# Fitting a nanobody to a Zavarzinia monooxygenase

How do you grip a surface where oily side chains sit among charges and exposed backbone? Covering the oily parts releases water, but burying a polar group without a partner costs energy. That is the problem posed by this site, mostly strands with a little helix and loop, on a monooxygenase from Zavarzinia (possibly just one domain of it).

The target sequence: MSEAATRHEGPSNNMVGPVLRAGELADVIVEAIRRDNPDDDVNVIDKRAYLRVQVDGECVVRRATVEELLRRPFLMQEIEPILASFAGQIEATERYIRFFLDNRR

The starting nanobody: EVQLVESGGGLVQPGGSLRLSCVGSGRNFSTYPVGWYRQAPGQEPEFLARIFSENFSFYADSVKGRFTISRDLAKSTVYLQMDYLKPEDTAVYYCNAFDNSTMEEAWGQGTQVTVSS

The two are predicted to dock like this:
């Protein structure tokens, strides 16, 4: 009988989200994530040069929220230069970027 | 630790093409996002492209449609194909790889690209 399946599938393995190069835009994106995922705990691991954002299962950042915070028009493509990596799958559109789990098991 | 070596730079005419190579060492290189940047003297580094997987990449608007990033896992190499080169593409080109475990990036030494008649 395998005990490994229970320990292997702990809740901490469900974290998704971007790794962002630190800077002014990254700070705005983190705040936008907090606003766009209001029912979730948003965990940020700050390694000075990079920020790892972690949300359980799904992490959304919306253009409209970023525009509100920046007080200017924003293209979601402006995130691309600072997106160093991410956990999960990614869906990117003109209106939002979404990080999510690949499947349900 | 990942070590990166760029090659393929040189002198090329406007309208010409070059293919840059970024050879990575280490068994985990195939899993790292790899990006290309360029820097002209006295300027900030400019993001060009990043590949996350064979079929998933981002491009800066300034090079979209002219530059193509690709990866050959068997050769531990990421390429930047540069077409329709212009004098403003003149710069030192760097690749970098992001190590998720340390949250640190590795950079190559750079390769010079000069576009001039």
């Amino acid at each position: 009988m395998s005990e490994a399946a229970t320990r292997h599938e702990g809740p901490s393995n469900n974290m998704v989200g971007p790794v962002l190069r630190a800077g002014e835009l990254a700070d705005v994106i983190v705040e936008a994530i907090r606003r766009d995922n209001p029912d979730d705990d948003v965990n940020v691991i700050d390694k000075r040069a990079y920020l790892r954002v972690q949300v359980d299962g799904e992490c959304v950042v919306r253009r409209a929220t970023v525009e509100e915070l920046l007080r200017r028009p924003f293209l979601m493509q402006e995130i691309e230069p600072i997106l160093a990596s991410f956990a999960g799958q990614i869906e990117a559109t003109e209106r939002y970027i979404r990080f999510f789990l690949d499947n349900r098991r | 630790e990942v070590q990166l070596v760029e090659s393929g730079g040189g002198l090329v005419q406007p309208g010409g093409s070059l293919r840059l190579s970024c050879v990575g060492s280490g068994r985990n290189f195939s899993t790292y996002p790899v990006g290309w940047y360029r820097q002209a003297p006295g300027q900030e580094p400019e993001f060009l492209a990043r590949i996350f997987s064979e079929n998933f990449s981002f491009y800066a608007d300034s090079v979209k449609g002219r530059f193509t990033i690709s990866r050959d896992l068997a050769k531990s190499t990421v390429y930047l194909q540069m077409d329709y080169l212009k004098p403003e593409d003149t710069a030192v080109y760097y690749c970098n790889a992001f190590d998720n475990s340390t949250m640190e990036e590795a950079w190559g030494q750079g390769t010079q690209v000069t576009v001039s008649s």

Every structure here is computed, and every verdict on binding comes from scoring those models rather than from measurement. Numbering runs sequentially along each chain, with no antibody scheme. Each round makes a few swaps in the template, the best design so far.

Initially, the binder's CDR2 loop lies against the target's stretch from E80 to I90, while CDR3 reaches target V19, R21, Y50, R52 and their neighbours.

## The binder's aromatic contacts

Q: Do F to I at position 58 and F to W at position 98 disrupt the binder's association with the target?

A: Yes, predicted association is severely disrupted. Binder F58 rests against target E80 and L83, and binder F98 nestles among target V19, Y50, A84 and S85. Tryptophan may be too bulky there, but the variant has no reliable pose to inspect.

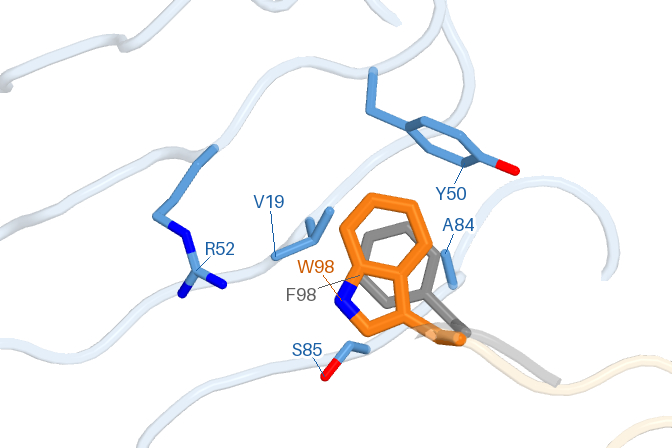
F to W at position 98 near target V19, Y50, A84 and S85, with the old side chain gray, the new one orange and target residues blue. Each close-up shows one of several predicted models, with close polar atoms joined by dashes; the text follows the consensus of the predictions, so the two can differ.

Q: How do F to R at position 58, F to S at 98 and E to M at 105 alter recognition of the target?

A: Predicted recognition worsens sharply. Two binder rings disappear, along with E105, which forms a salt bridge to target R21 and a hydrogen bond to target Y50. Serine probably leaves a gap where F98 sat.

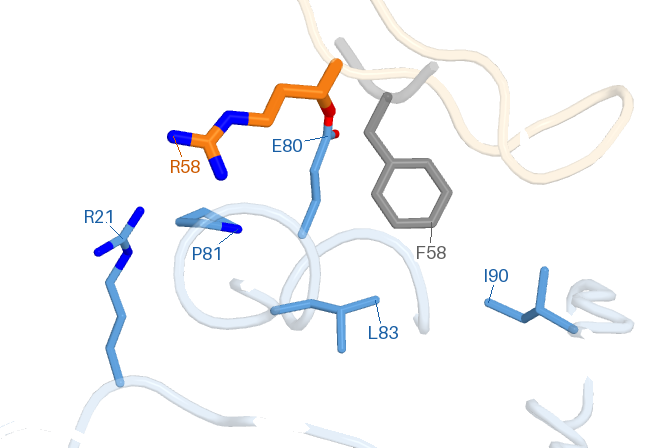
F to R at position 58 near target E80, P81, L83 and I90.

Q: Are R to Y at position 50, F to L at 52 and E to R at 105 likely to make the binder stickier?

A: No, likely far less sticky. Binder R50 donates hydrogen bonds to the backbone of target E80 and L83, which tyrosine could hardly reproduce. Leucine also offers less surface than binder F52 for covering target L83 and F86.

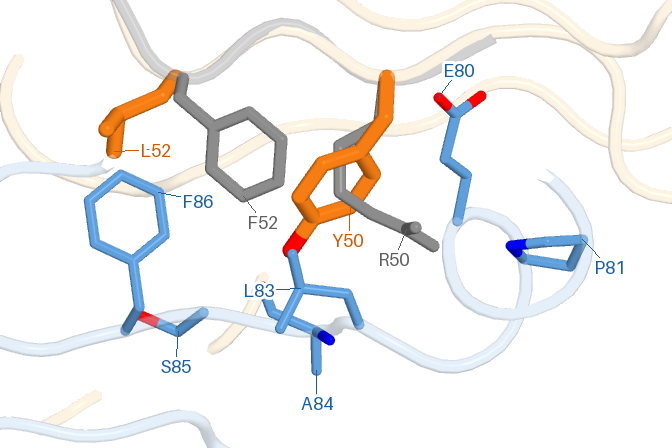
R to Y at 50 and F to L at 52, overlaid on the template's pose near target E80, L83 and F86.

Q: True or false: with F to Y at position 98 and E to V at 105, the binder no longer binds as well as the template.

A: True, it is predicted to bind much less well. Both original residues touch target Y50. The added hydroxyl might be buried without a partner, though the valine could also be responsible.

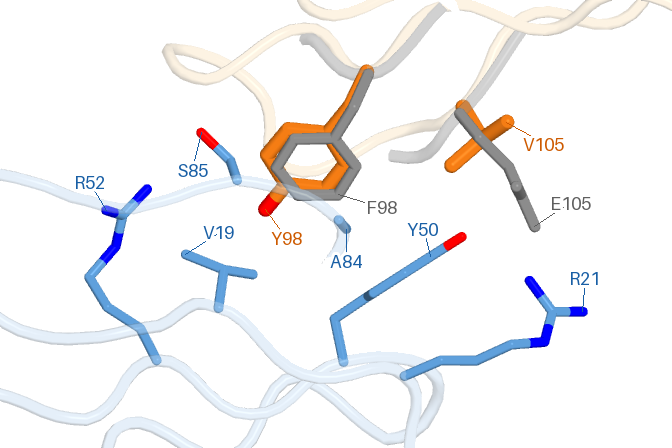
F to Y at 98 and E to V at 105, overlaid on the template's pose near target V19, R21 and Y50.

## CDR2 and the target's backbone

Q: Will the target be bound less tightly after F to E at position 52 and F to M at 58?

A: Yes, much less tightly, the model predicts. Both binder rings cover target L83. Glutamate would bring a charge against that leucine and target F86, probably an expensive place to shed water.

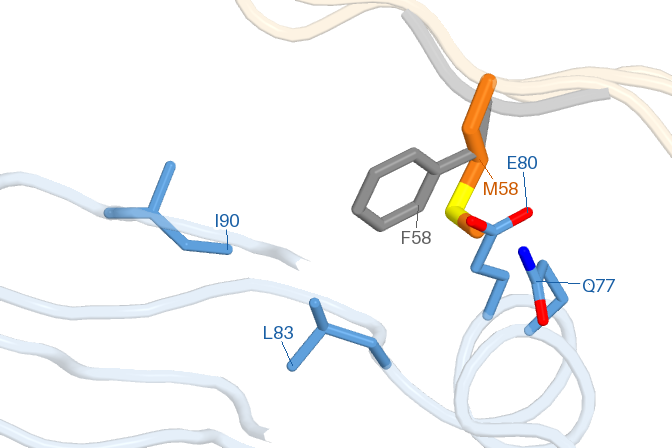
F to M at 58, overlaid on the template's pose near target E80, L83 and I90.

Q: Do R to F at position 50, F to Y at 52 and F to L at 56 disrupt association?

A: Yes, modelled association suffers badly. Phenylalanine cannot supply binder R50's hydrogen bonds. Binder F56, which lies on target F86 and I90, shrinks too, so blame is hard to assign.

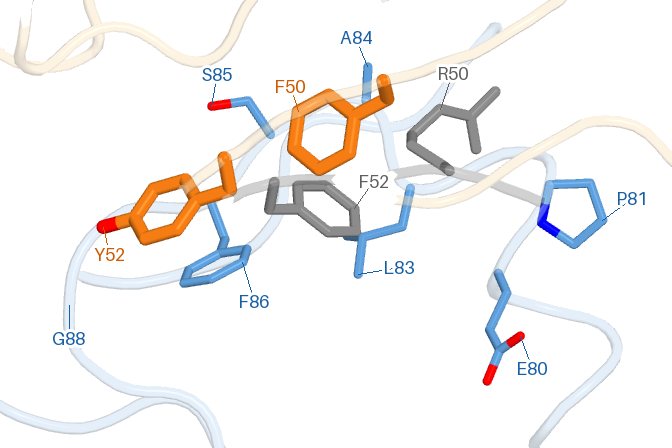
R to F at 50 and F to Y at 52 near target E80, L83 and F86.

Q: How do R to Y at position 50, F to Y at 52 and Y to L at 59 alter recognition?

A: Predicted recognition worsens, and no trustworthy pose emerges. Binder Y59 only grazes target E80, so losing the arginine's backbone bonds is the more natural suspect.

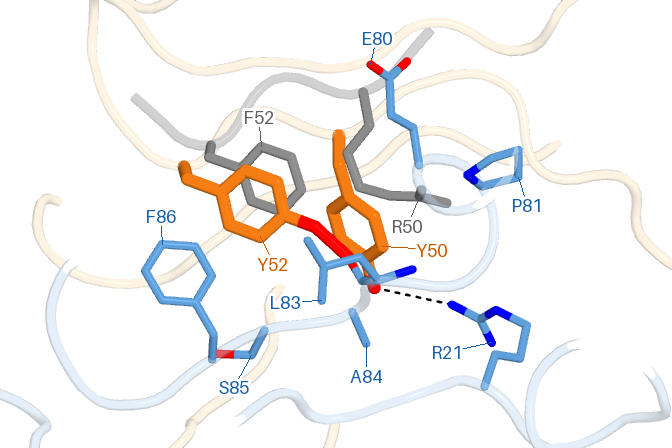
R to Y at 50 and F to Y at 52 near target E80, P81, L83 and F86.

## The two flanks of the site

Q: Are F to W at position 98 and E to P at 105 likely to make the binder stickier?

A: No, likely much less sticky. Tryptophan again has to fit F98's space beside target V19 and Y50, while proline restricts the binder's backbone and may distort CDR3.

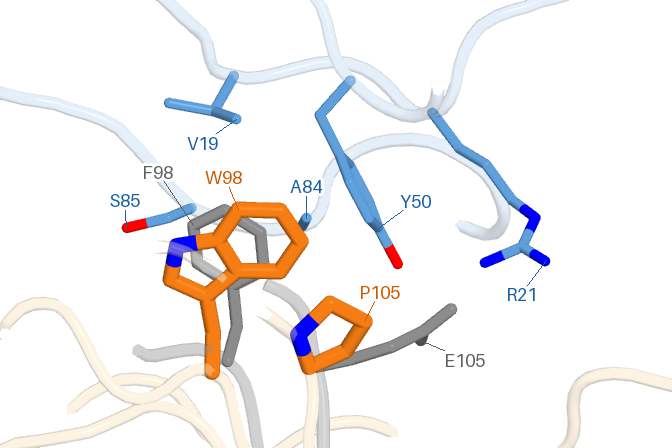
F to W at 98 and E to P at 105, overlaid on the template's pose near target V19, R21 and Y50.

Q: True or false: with R to L at position 50 and F to Q at 56, the binder falls short of the template.

A: True, predicted binding is far weaker. Leucine has no side-chain donor for the target's backbone, and glutamine replaces a ring beside oily target F86 and I90.

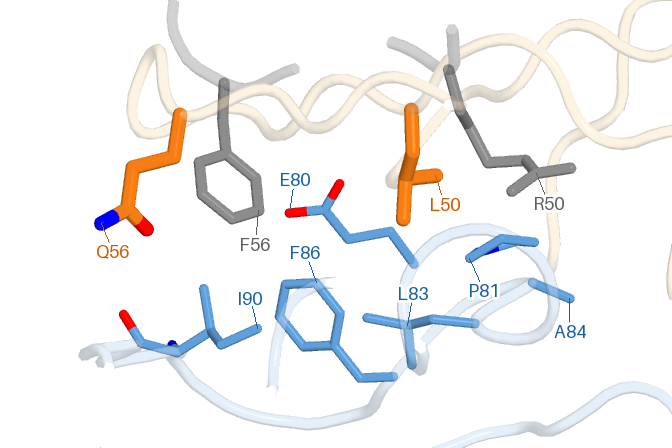
R to L at 50 and F to Q at 56 near target E80, L83, F86 and I90.

Q: Will the target be bound less tightly after F to H at position 58, Y to K at 59 and F to H at 98?

A: Yes, far less tightly in the prediction. Histidine keeps a flat ring but is smaller and more polar, perhaps a poor substitute against target L83 or V19.

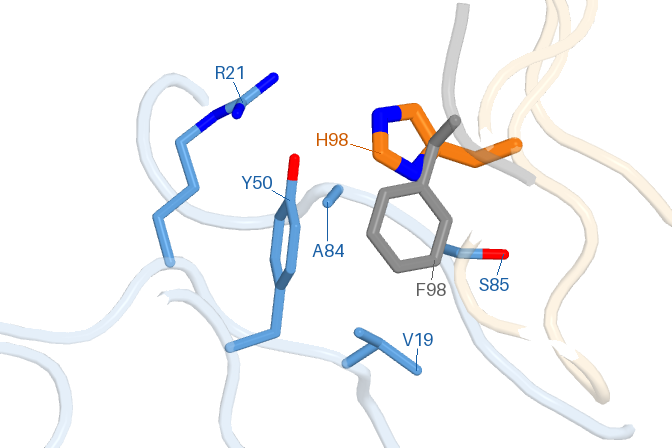
F to H at 98 near target V19, Y50, A84 and S85.

Q: Do F to I at position 58, F to Y at 98 and E to L at 105 disrupt association?

A: Yes, computed association is heavily disrupted. The swaps disturb contacts with target L83 on one flank and target Y50 on the other. Without a dependable pose, their effects cannot be separated.

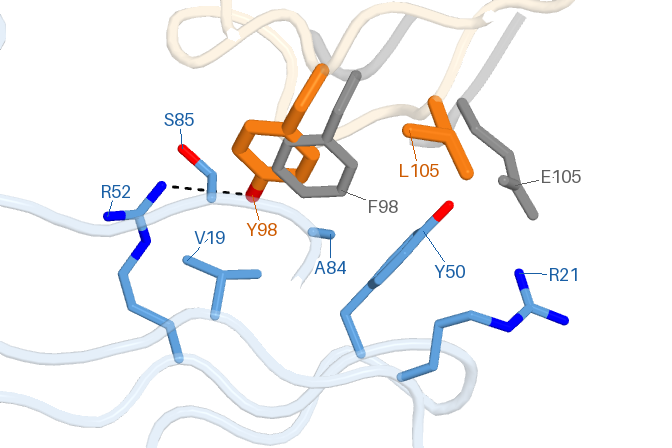
F to Y at 98 and E to L at 105 near target V19, R21 and Y50.

Q: How do F to N at position 56 and F to L at 58 alter recognition?

A: Predicted recognition is essentially unchanged, and the template stays. Binder N56 just brushes target F86 and I90, and binder L58 scarcely reaches target E80 and L83, while binder F52 gains contact with target S85. Apparently neither outer ring is indispensable.

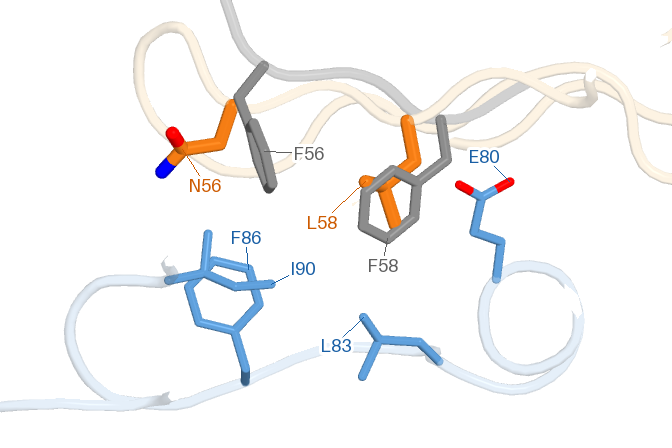
F to N at 56 and F to L at 58 near target E80, L83, F86 and I90.

Q: Are F to W at position 56 and Y to R at 59 likely to make the binder stickier?

A: No, likely far less sticky. Tryptophan may crowd target F86 and I90. Arginine could in principle pair with target E80, but no credible pose supports that idea.

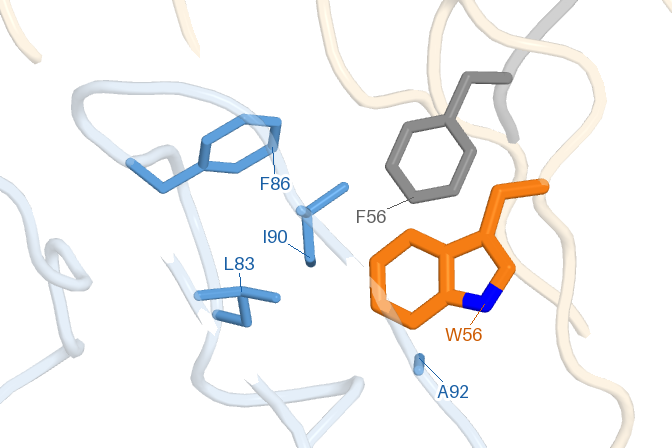
F to W at 56 near target L83, F86, I90 and A92.

## Along the target's strands

Q: True or false: with F to Y at position 52, F to I at 56 and N to I at 100, the binder no longer matches the template.

A: False; it is predicted to bind better, and becomes the new template. Binder Y52 keeps its packing on target L83 and F86, adds S85, and hydrogen-bonds to the L83 backbone. Binder I56 retains only target I90.

Binder I100 gives up asparagine's hydrogen bonds to target R52 and S85, but packs against both and against V19. Binder R50 now also touches target A84, and binder M103 reaches V19. The new backbone bond and extra oily contact plausibly help, though no swap is isolated. Y52 also appeared in two losing designs, both lacking binder R50.

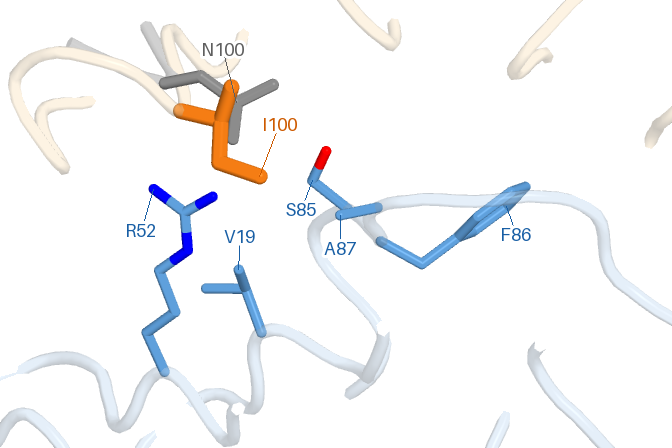
N to I at 100 near target V19, R52 and S85.

Q: Will the target be bound less tightly after Y to T at position 52, F to Y at 58 and F to Y at 98?

A: Yes, predicted binding is much looser. Threonine is probably too short for Y52's bond to target L83. Binder F58, now also touching target I90, and F98 each acquire a hydroxyl that needs accommodating.

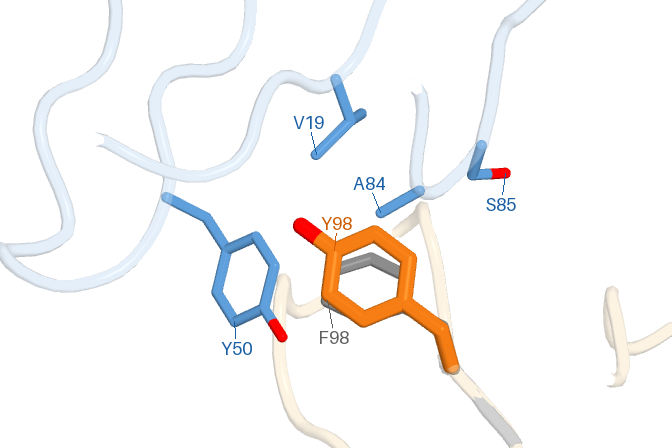
F to Y at 98, overlaid on the template's pose near target V19, Y50, A84 and S85.

Q: Do F to M at position 58 and F to Y at 98 disrupt association?

A: Yes, predicted association is greatly weakened. Since position 58 tolerated leucine earlier, suspicion falls on the hydroxyl near target V19 and A84, although methionine is not cleared.

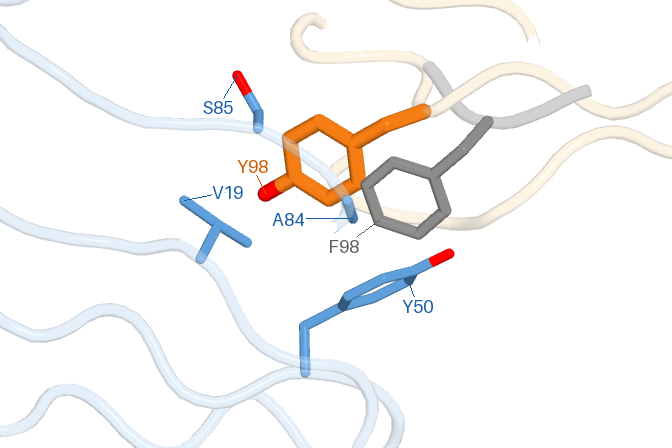
F to Y at 98 near target V19, Y50, A84 and S85.

Q: How do F to D at position 58 and F to I at 98 alter recognition?

A: Modelled recognition worsens drastically. Aspartate may repel target E80, and branched isoleucine may not reproduce the flat ring's fit against target Y50.

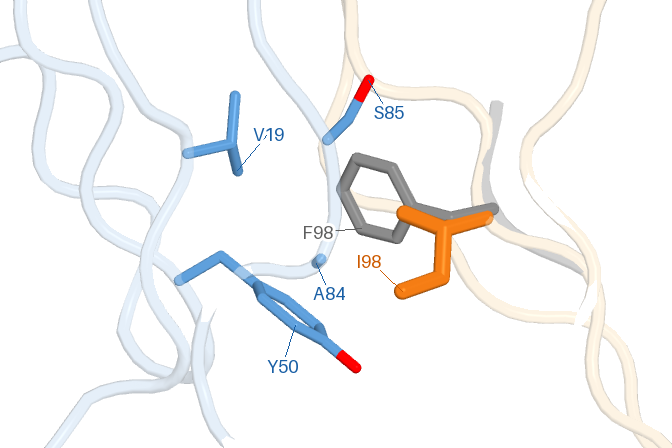
F to I at 98, overlaid on the template's pose near target V19, Y50, A84 and S85.

## The rim of the interface

Q: Are Y to D at position 59 and E to A at 105 likely to make the binder stickier?

A: Yes, likely much stickier, and this becomes the template. Binder D59, like the tyrosine, only skims target E80. Binder A105 loses the salt bridge to target R21 and the hydrogen bond to target Y50, hardly touching the latter. Elsewhere, binder R50 gains a bond to the target's P81 backbone, while binder F58 leaves target L83. The binder may settle slightly differently, but these contacts do not readily explain so large a gain.

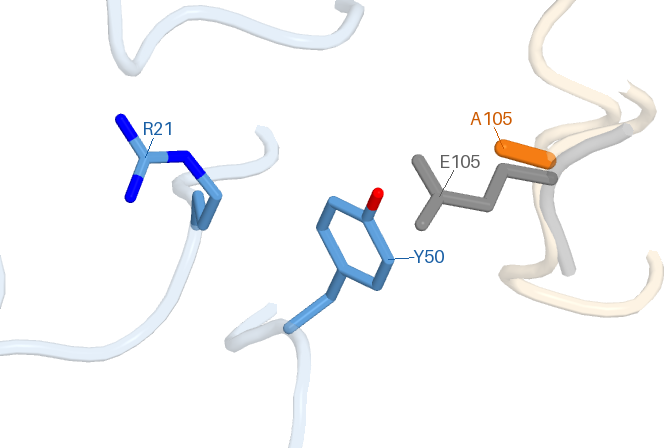
E to A at 105 near target R21 and Y50.

Q: True or false: with P to F at position 33, F to Y at 58 and D to E at 59, the binder no longer binds as well as the template.

A: True, it is expected to bind far less well. Binder P33 in CDR1 sits against target S85, where a large ring may not fit. The other swaps enlarge side chains near target E80 and could contribute.

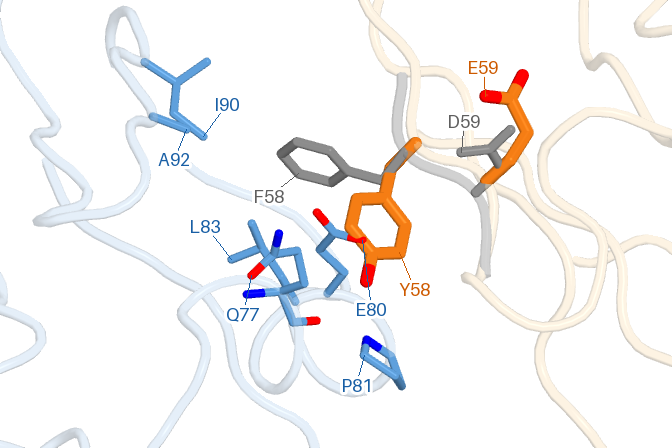
F to Y at 58 and D to E at 59, overlaid on the template's pose near target E80, L83 and I90.

## What the target wants

The best design comes from round 18, carrying Y52, I56, D59, I100 and A105. It has a confidently modelled interface and is predicted to bind far better than the start.

Its sequence: EVQLVESGGGLVQPGGSLRLSCVGSGRNFSTYPVGWYRQAPGQEPEFLARIYSENISFDADSVKGRFTISRDLAKSTVYLQMDYLKPEDTAVYYCNAFDISTMEAAWGQGTQVTVSS

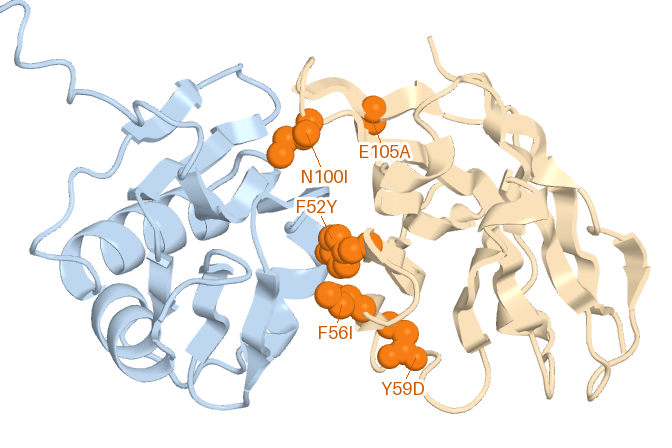
The final complex, with the target pale blue, the binder pale orange and side chains that differ from the start as orange spheres.

The predictions favor hydrogen bonds to the target's backbone, surrounded by snug hydrophobic packing. On the binder, that means arginine at 50 for target E80, P81 and L83, and tyrosine at 52 to bond with L83 while covering F86. In CDR3, they favor phenylalanine at 98 and isoleucine at 100 around target V19, with M103 lying across target K47, Y50, L51 and R52. Binder P33 and framework F47 add contacts with target S85 and P81 respectively.

The edges appear more flexible. Binder I56 and F58 cover target I90, though smaller residues are tolerated there together. The best model pairs aspartate at 59 with alanine at 105, and needs no salt bridge to target R21.

Above all, the predictions discourage replacing binder R50 or F98. Every design that does so loses ground, even with a similar ring at 98, although each also carries other swaps.